# Side-chain changes in an antibody Fv modelled against a Flaviaesturariibacter endonuclease domain

A tryptophan on a helix near the C-terminus, flanked by a proline and a lysine, is the most distinctive residue of the site examined here. The target is an endonuclease domain-containing protein from Flaviaesturariibacter amylovorans, possibly represented by a single domain, and the binder is an antibody Fv. All structures and all statements about binding come from computation, and none from experiment.

Target sequence: MEQNLEFYHYQQALSGNYAVLKQYAQRMRAAPTPAEALLWGYLRGSRQQGLHFRRQHVMYGYIVDFICLTRWLIVELDGGIHNRPDQQAWDAQRTLKLEAKGYQVLRYPNEAVFAAPWKVTTEIVAAALARPHRPLKGDQP

Starting Fv: VH: EVQLQQSGAELVKPGASVKLSCTASGFNFRIFFMHWVKQRPEQGLEWIGRILPIVSLTKYDPKFQGKATITADTSSNSAYLQLSSLTSEDTAVYYCSRSGFSGFMLYWGQGTLVTVSA VL: DIQMTQSPSSLSASLGGKVTITCKASQDISNDLAWYQHKPGKGPRLLIHYASRLQPGIPSRFSGSGSGRDYSFSISNLEPEDIATYYCLQNYDGSTFGGGTKLEIK

Numbering is sequential along each chain. H: and L: mark the binder's heavy and light chains, and unprefixed residues belong to the target. Each variant is compared with the parent, the best design up to that point.

In the starting model, H:Phe33 rests on that tryptophan, Trp118, and on Pro117. H:Leu52, H:Ile54, H:Val55 and H:Leu57 of CDR-H2 cover a patch formed by Pro34, Leu38 and Phe114, while H:Ile31 meets Leu38 and H:Phe101 lies against Tyr42 and Arg47. Hydrogen bonds join H:Arg50 to the Ala115 backbone, and the L:Tyr92 backbone to Lys119.

## 1. H:L52V + L:Y50F

This variant ranks far lower than the parent and yields no reliable binding pose. In the parent, H:Leu52 packs against Leu38 and Phe114, whereas L:Tyr50 of CDR-L2 only grazes Trp118 and Thr122. The shorter valine may be unable to span the hydrophobic patch, although the loss of the tyrosine hydroxyl could also contribute.

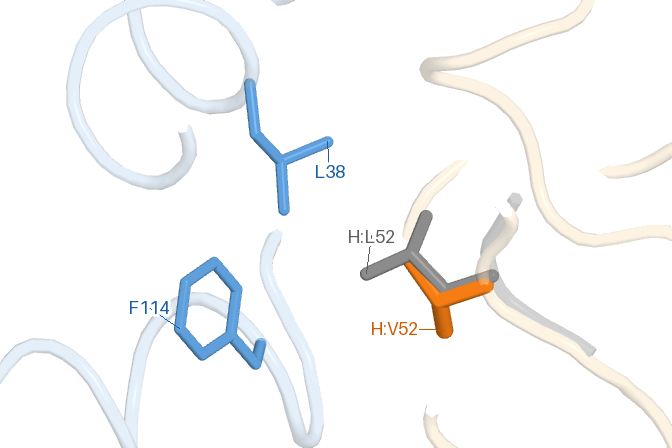
H:L52V overlaid on the parent's pose near Leu38 and Phe114, with the old side chain gray, the new one orange and target residues blue. The close-ups each come from a single predicted structure, whose polar contacts are dashed; the discussion ignores those that don't recur across predictions.

## 2. H:L52F + H:F101M

Predicted affinity decreases sharply, and the Fv cannot be placed with confidence. Phenylalanine may be too bulky where H:Leu52 meets Leu38 and Phe114. In CDR-H3, methionine replaces the flat ring that H:Phe101 lays against Tyr42 and Arg47 with a flexible chain. Either change could be responsible.

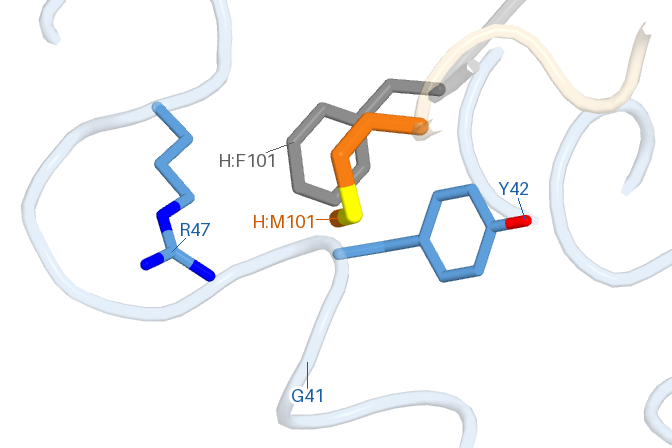
H:F101M beside Gly41, Tyr42 and Arg47.

## 3. H:V55I + L:N91I

The variant is predicted to bind more tightly and becomes the parent. H:Ile55 keeps the valine's contacts with Pro34 and Phe114 while offering an extra methyl group. In CDR-L3, L:Asn91 only brushes Trp118 and Lys119, but L:Ile91 packs against Trp118. Both changes put more hydrocarbon beside nonpolar target surface, a plausible source of the gain.

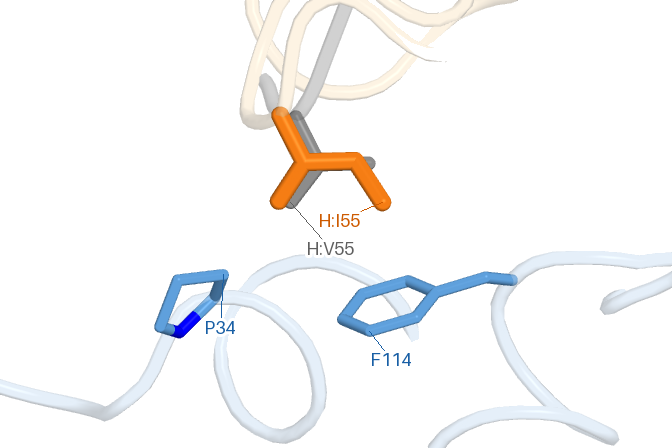
H:V55I beside Pro34 and Phe114.

## 4. H:I31T + H:S102M

This pair ranks much lower, with no dependable pose. In the current parent, H:Ile31 of CDR-H1 lies along a helix at Ala37, Leu38 and Gly41, a surface that probably suits the smaller, polar threonine less well. H:Ser102 sits at the fringe of Trp118, where methionine may find too little room.

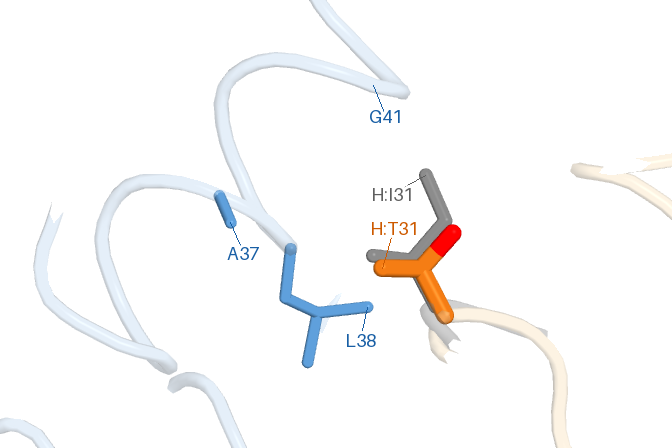
H:I31T beside Ala37, Leu38 and Gly41.

## 5. H:I55M + H:F101I

Predicted affinity decreases. H:Met55 still contacts Pro34 and Phe114, but H:Ile101 reaches only Tyr42, giving up Arg47. An aromatic face can lie against an arginine side chain in a way that a short, branched group cannot. That loss is the visible difference, though methionine's flexibility may also carry a cost.

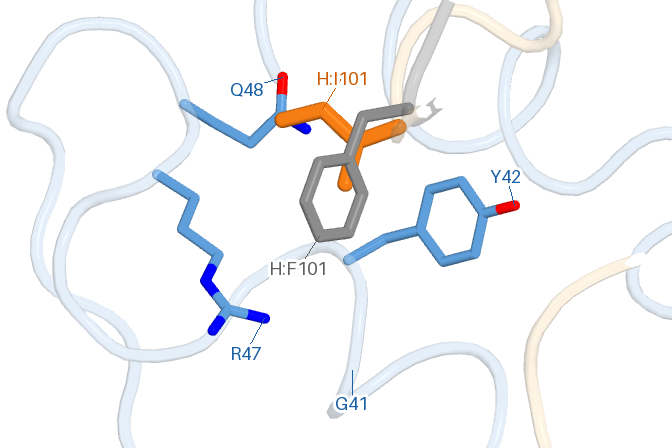
H:F101I with Gly41, Tyr42, Arg47 and Gln48.

## 6. L:D32W + L:Y92R

Predicted affinity increases, and both changes are carried forward. L:Asp32 of CDR-L1 gives up a salt bridge with Lys119, and the tryptophan replacing it packs against Trp118, Lys119 and Thr122. L:Tyr92 has only marginal contact with Lys119 in the parent, whereas L:Arg92 hydrogen-bonds to it through the backbone, at the price of bringing positive charges together. The broader packing and the backbone bond appear to outweigh the less favorable electrostatics.

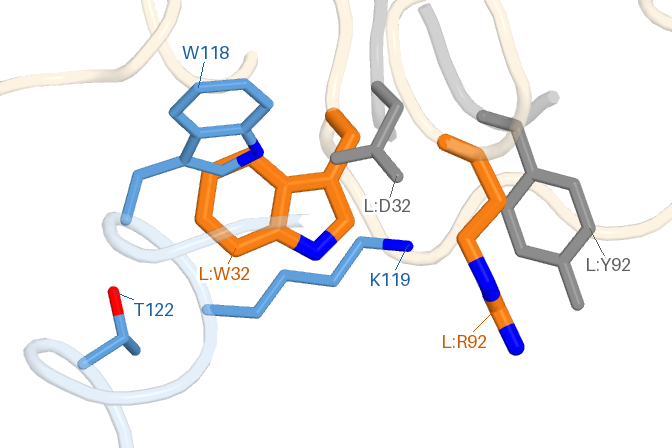
L:D32W and L:Y92R with Trp118, Lys119 and Thr122.

## 7. H:F33L + L:R92Q

The variant ranks about level with the parent, which is retained. H:Leu33 in CDR-H1 keeps Trp118 but loses Pro117, and H:Ile31 gains contact with Gly41. L:Gln92 preserves the backbone bond to Lys119, forms a further hydrogen bond with it and removes the like-charge pairing. A gain on the light chain may offset a loss on the heavy chain, or both changes may be nearly neutral.

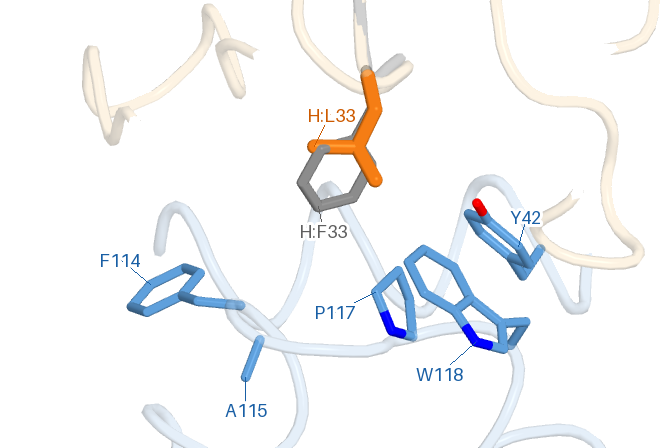
H:F33L among Tyr42, Phe114, Ala115, Pro117 and Trp118.

## 8. H:F33L + H:R50G

This combination is predicted to bind more weakly. H:Leu33 again holds Trp118 without Pro117, and H:Ile31 again picks up Gly41. Glycine at H:50, at the start of CDR-H2, abolishes the arginine's hydrogen bond to the Ala115 backbone and makes no lasting contact. Comparison with variant 7 points to the missing arginine, with the caveat that L:R92Q may have masked a cost of leucine there.

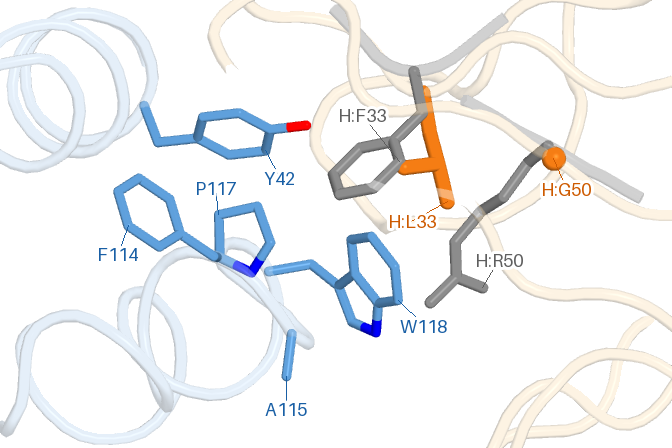
H:F33L and H:R50G near Tyr42, Phe114, Ala115, Pro117 and Trp118.

## 9. H:G100S + H:F101S

A large decrease in predicted affinity follows. H:Ser100, like the glycine before it, only skims Tyr42. H:Ser101 still contacts Tyr42 but not Arg47, and presents far less surface than a phenyl ring. Replacing the glycine may also restrict the shape of CDR-H3, an effect the contacts would not reveal.

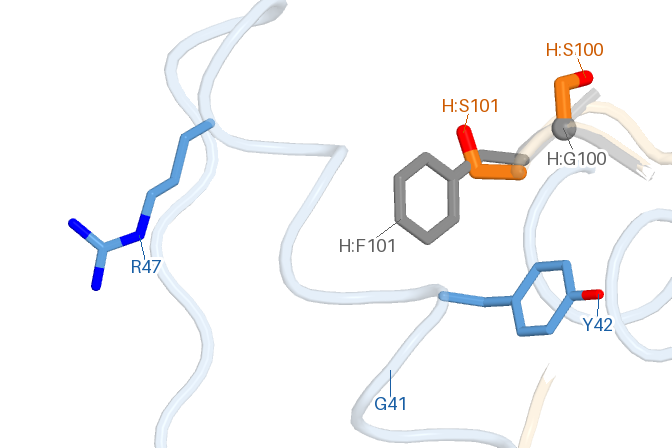
H:G100S and H:F101S beside Gly41, Tyr42 and Arg47.

## 10. H:F101V + H:G103A

The variant ranks far lower, and no convincing complex emerges. Valine is probably too short to bridge Tyr42 and Arg47 as H:Phe101 does. H:Gly103 lies at the edge of Trp118, where even an added methyl group could crowd the interface or alter the loop backbone.

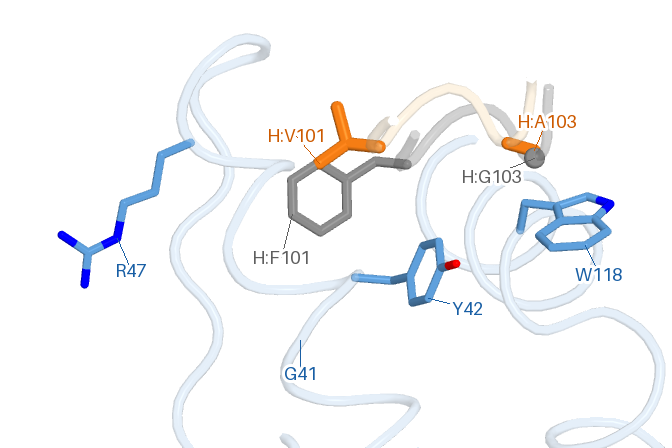
H:F101V and H:G103A with Gly41, Tyr42, Arg47 and Trp118.

## 11. H:L57V + L:I91N

The Fv is predicted to bind much more weakly and adopts a different pose. In the parent, H:Leu57 packs on Phe114 and L:Ile91 on Trp118. After the shift, H:Val57 is only loosely near Gln23 and Arg27, and L:Asn91 near Ser15 and Asn17. The starting design occupies the original site with L:Asn91, so the shift may reflect the shorter H:57 side chain or the combined loss of packing on the aromatic residues.

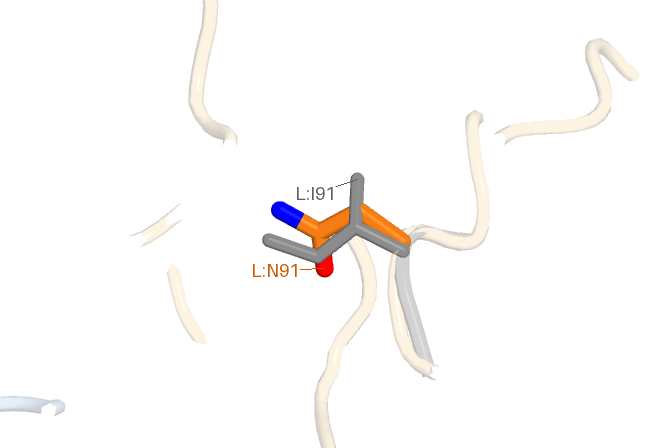
L:I91N with the parent overlaid on the variant's pose, where no target residue is near enough to be drawn.

## 12. H:L52W + H:F101N

Predicted affinity decreases steeply, leaving no trustworthy pose. Tryptophan is much larger than the leucine lying between Leu38 and Phe114, and asparagine removes the ring facing Tyr42 and Arg47. Smaller and larger residues at H:52 have now both accompanied large losses, suggesting a close fit for leucine, although each comes with a second change.

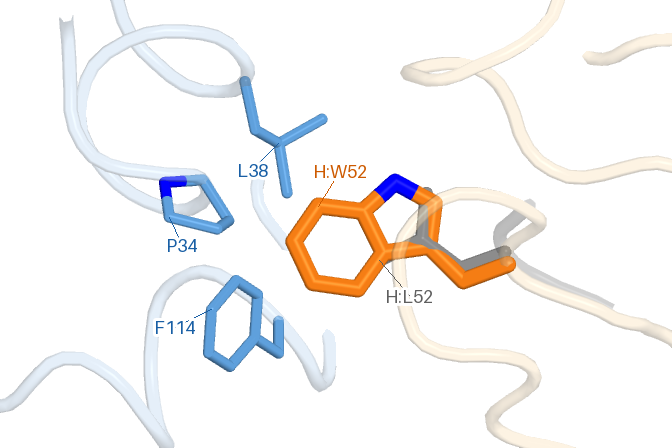
H:L52W overlaid on the parent's pose near Pro34, Leu38 and Phe114.

## 13. H:G103A + L:W32D

This variant also ranks far lower and has no well-defined pose. Restoring aspartate removes the indole that covers Trp118, Lys119 and Thr122. Earlier parents dock with L:Asp32, however, so the reversion alone is an incomplete explanation. It now sits with L:Arg92 rather than tyrosine, and H:G103A, shared with variant 10, may be poorly tolerated beside Trp118.

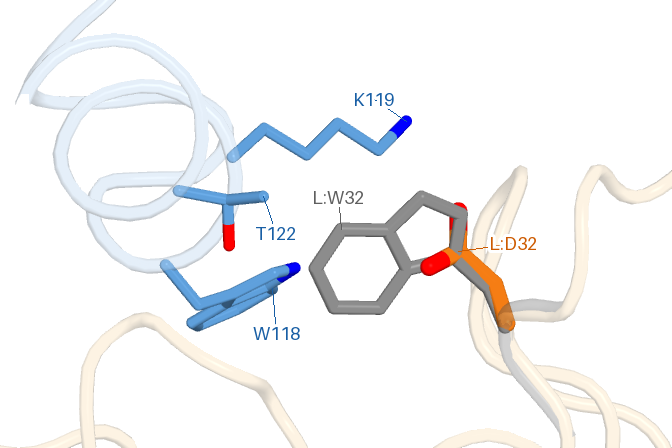
L:W32D overlaid on the parent's pose near Trp118, Lys119 and Thr122.

## 14. H:I55V + H:F101H

Weaker binding is predicted. H:Val55 retains Pro34 and Phe114. H:His101 packs on Tyr42 and adds a hydrogen bond to the Gly41 backbone, but loses Arg47. The new bond apparently does not make up for the smaller, more polar ring, the shorter side chain at H:55, or both.

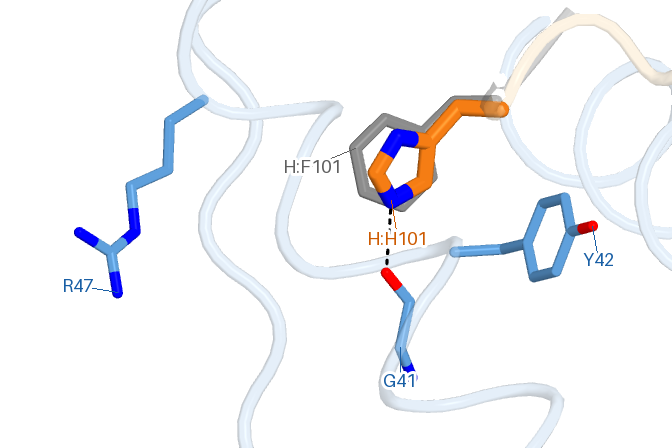
H:F101H beside Gly41, Tyr42 and Arg47.

## 15. H:F33H + H:L106D

The variant ranks higher and replaces the parent. H:His33 preserves the phenylalanine's packing on Pro117 and Trp118 and adds a hydrogen bond to the Phe114 backbone, while H:Ile31 gains Gly41. Histidine seems suited to a spot that offers both ring packing and a polar backbone group. Neither leucine nor aspartate at H:106 in CDR-H3 makes a persistent target contact, so histidine is the likelier contributor, although an indirect effect of the aspartate is possible.

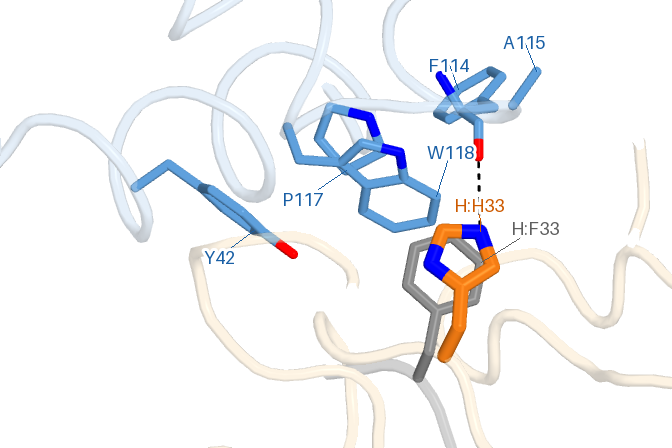
H:F33H among Tyr42, Phe114, Ala115, Pro117 and Trp118.

## 16. H:R50Q + H:I55G

This pair is predicted to bind far more weakly, and neither new residue stays in contact with the target. H:Gln50 is polar but perhaps too short to reproduce the arginine's bond to the Ala115 backbone. H:Gly55 has no side chain to cover Pro34 and Phe114. CDR-H2 thus loses a polar anchor and hydrophobic packing together.

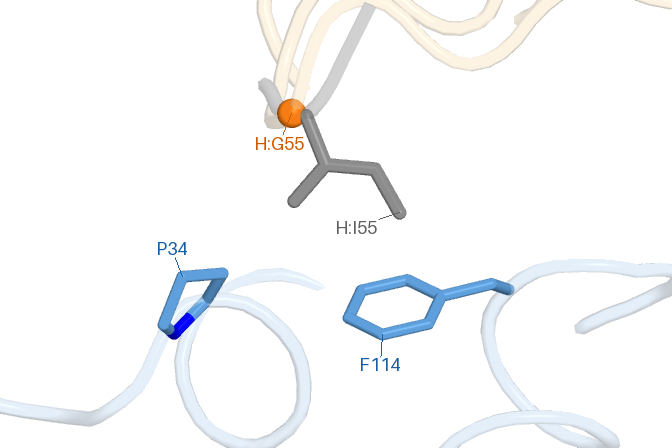
H:I55G beside Pro34 and Phe114.

## The resulting design and the preferences of the site

Variant 15 is the best design overall, ranking far higher than the starting Fv with a confidently modelled interface. It carries H:F33H + H:V55I + H:L106D + L:D32W + L:N91I + L:Y92R.

Its sequence: VH: EVQLQQSGAELVKPGASVKLSCTASGFNFRIFHMHWVKQRPEQGLEWIGRILPIISLTKYDPKFQGKATITADTSSNSAYLQLSSLTSEDTAVYYCSRSGFSGFMDYWGQGTLVTVSA VL: DIQMTQSPSSLSASLGGKVTITCKASQDISNWLAWYQHKPGKGPRLLIHYASRLQPGIPSRFSGSGSGRDYSFSISNLEPEDIATYYCLQIRDGSTFGGGTKLEIK

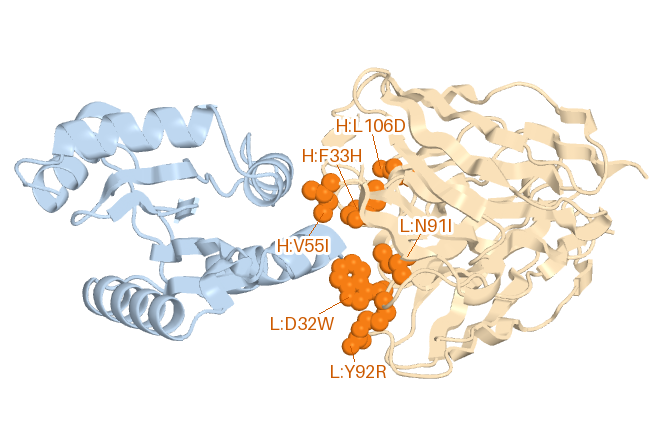
The complete complex, with the target pale blue, the binder pale orange and side chains that differ from the start as orange spheres.

Because every variant pairs changes, preferences at single positions are inferred. The predictions favor surrounding Trp118 with rings and hydrocarbon: tryptophan at L:32, isoleucine at L:91 and histidine at H:33, which also reaches Pro117 and the Phe114 backbone. Lys119 is engaged by L:Trp32 and the backbone of L:92, where arginine and glutamine both appear acceptable, and a salt bridge to it seems dispensable.

Across Pro34, Leu38 and Phe114, the models favor medium-sized aliphatic side chains, with leucine at H:52 and isoleucine at H:31 and H:55, alongside the unvaried H:Ile54. They also favor keeping H:Leu57, arginine at H:50 for the Ala115 backbone, and phenylalanine at H:101 for Tyr42 and Arg47, since every variant replacing that ring ranks lower. On these predictions, the changes to avoid are resizing H:52, shortening H:50, H:55 or H:57, making H:31 polar, and enlarging the small CDR-H3 residues at H:100, H:102 and H:103.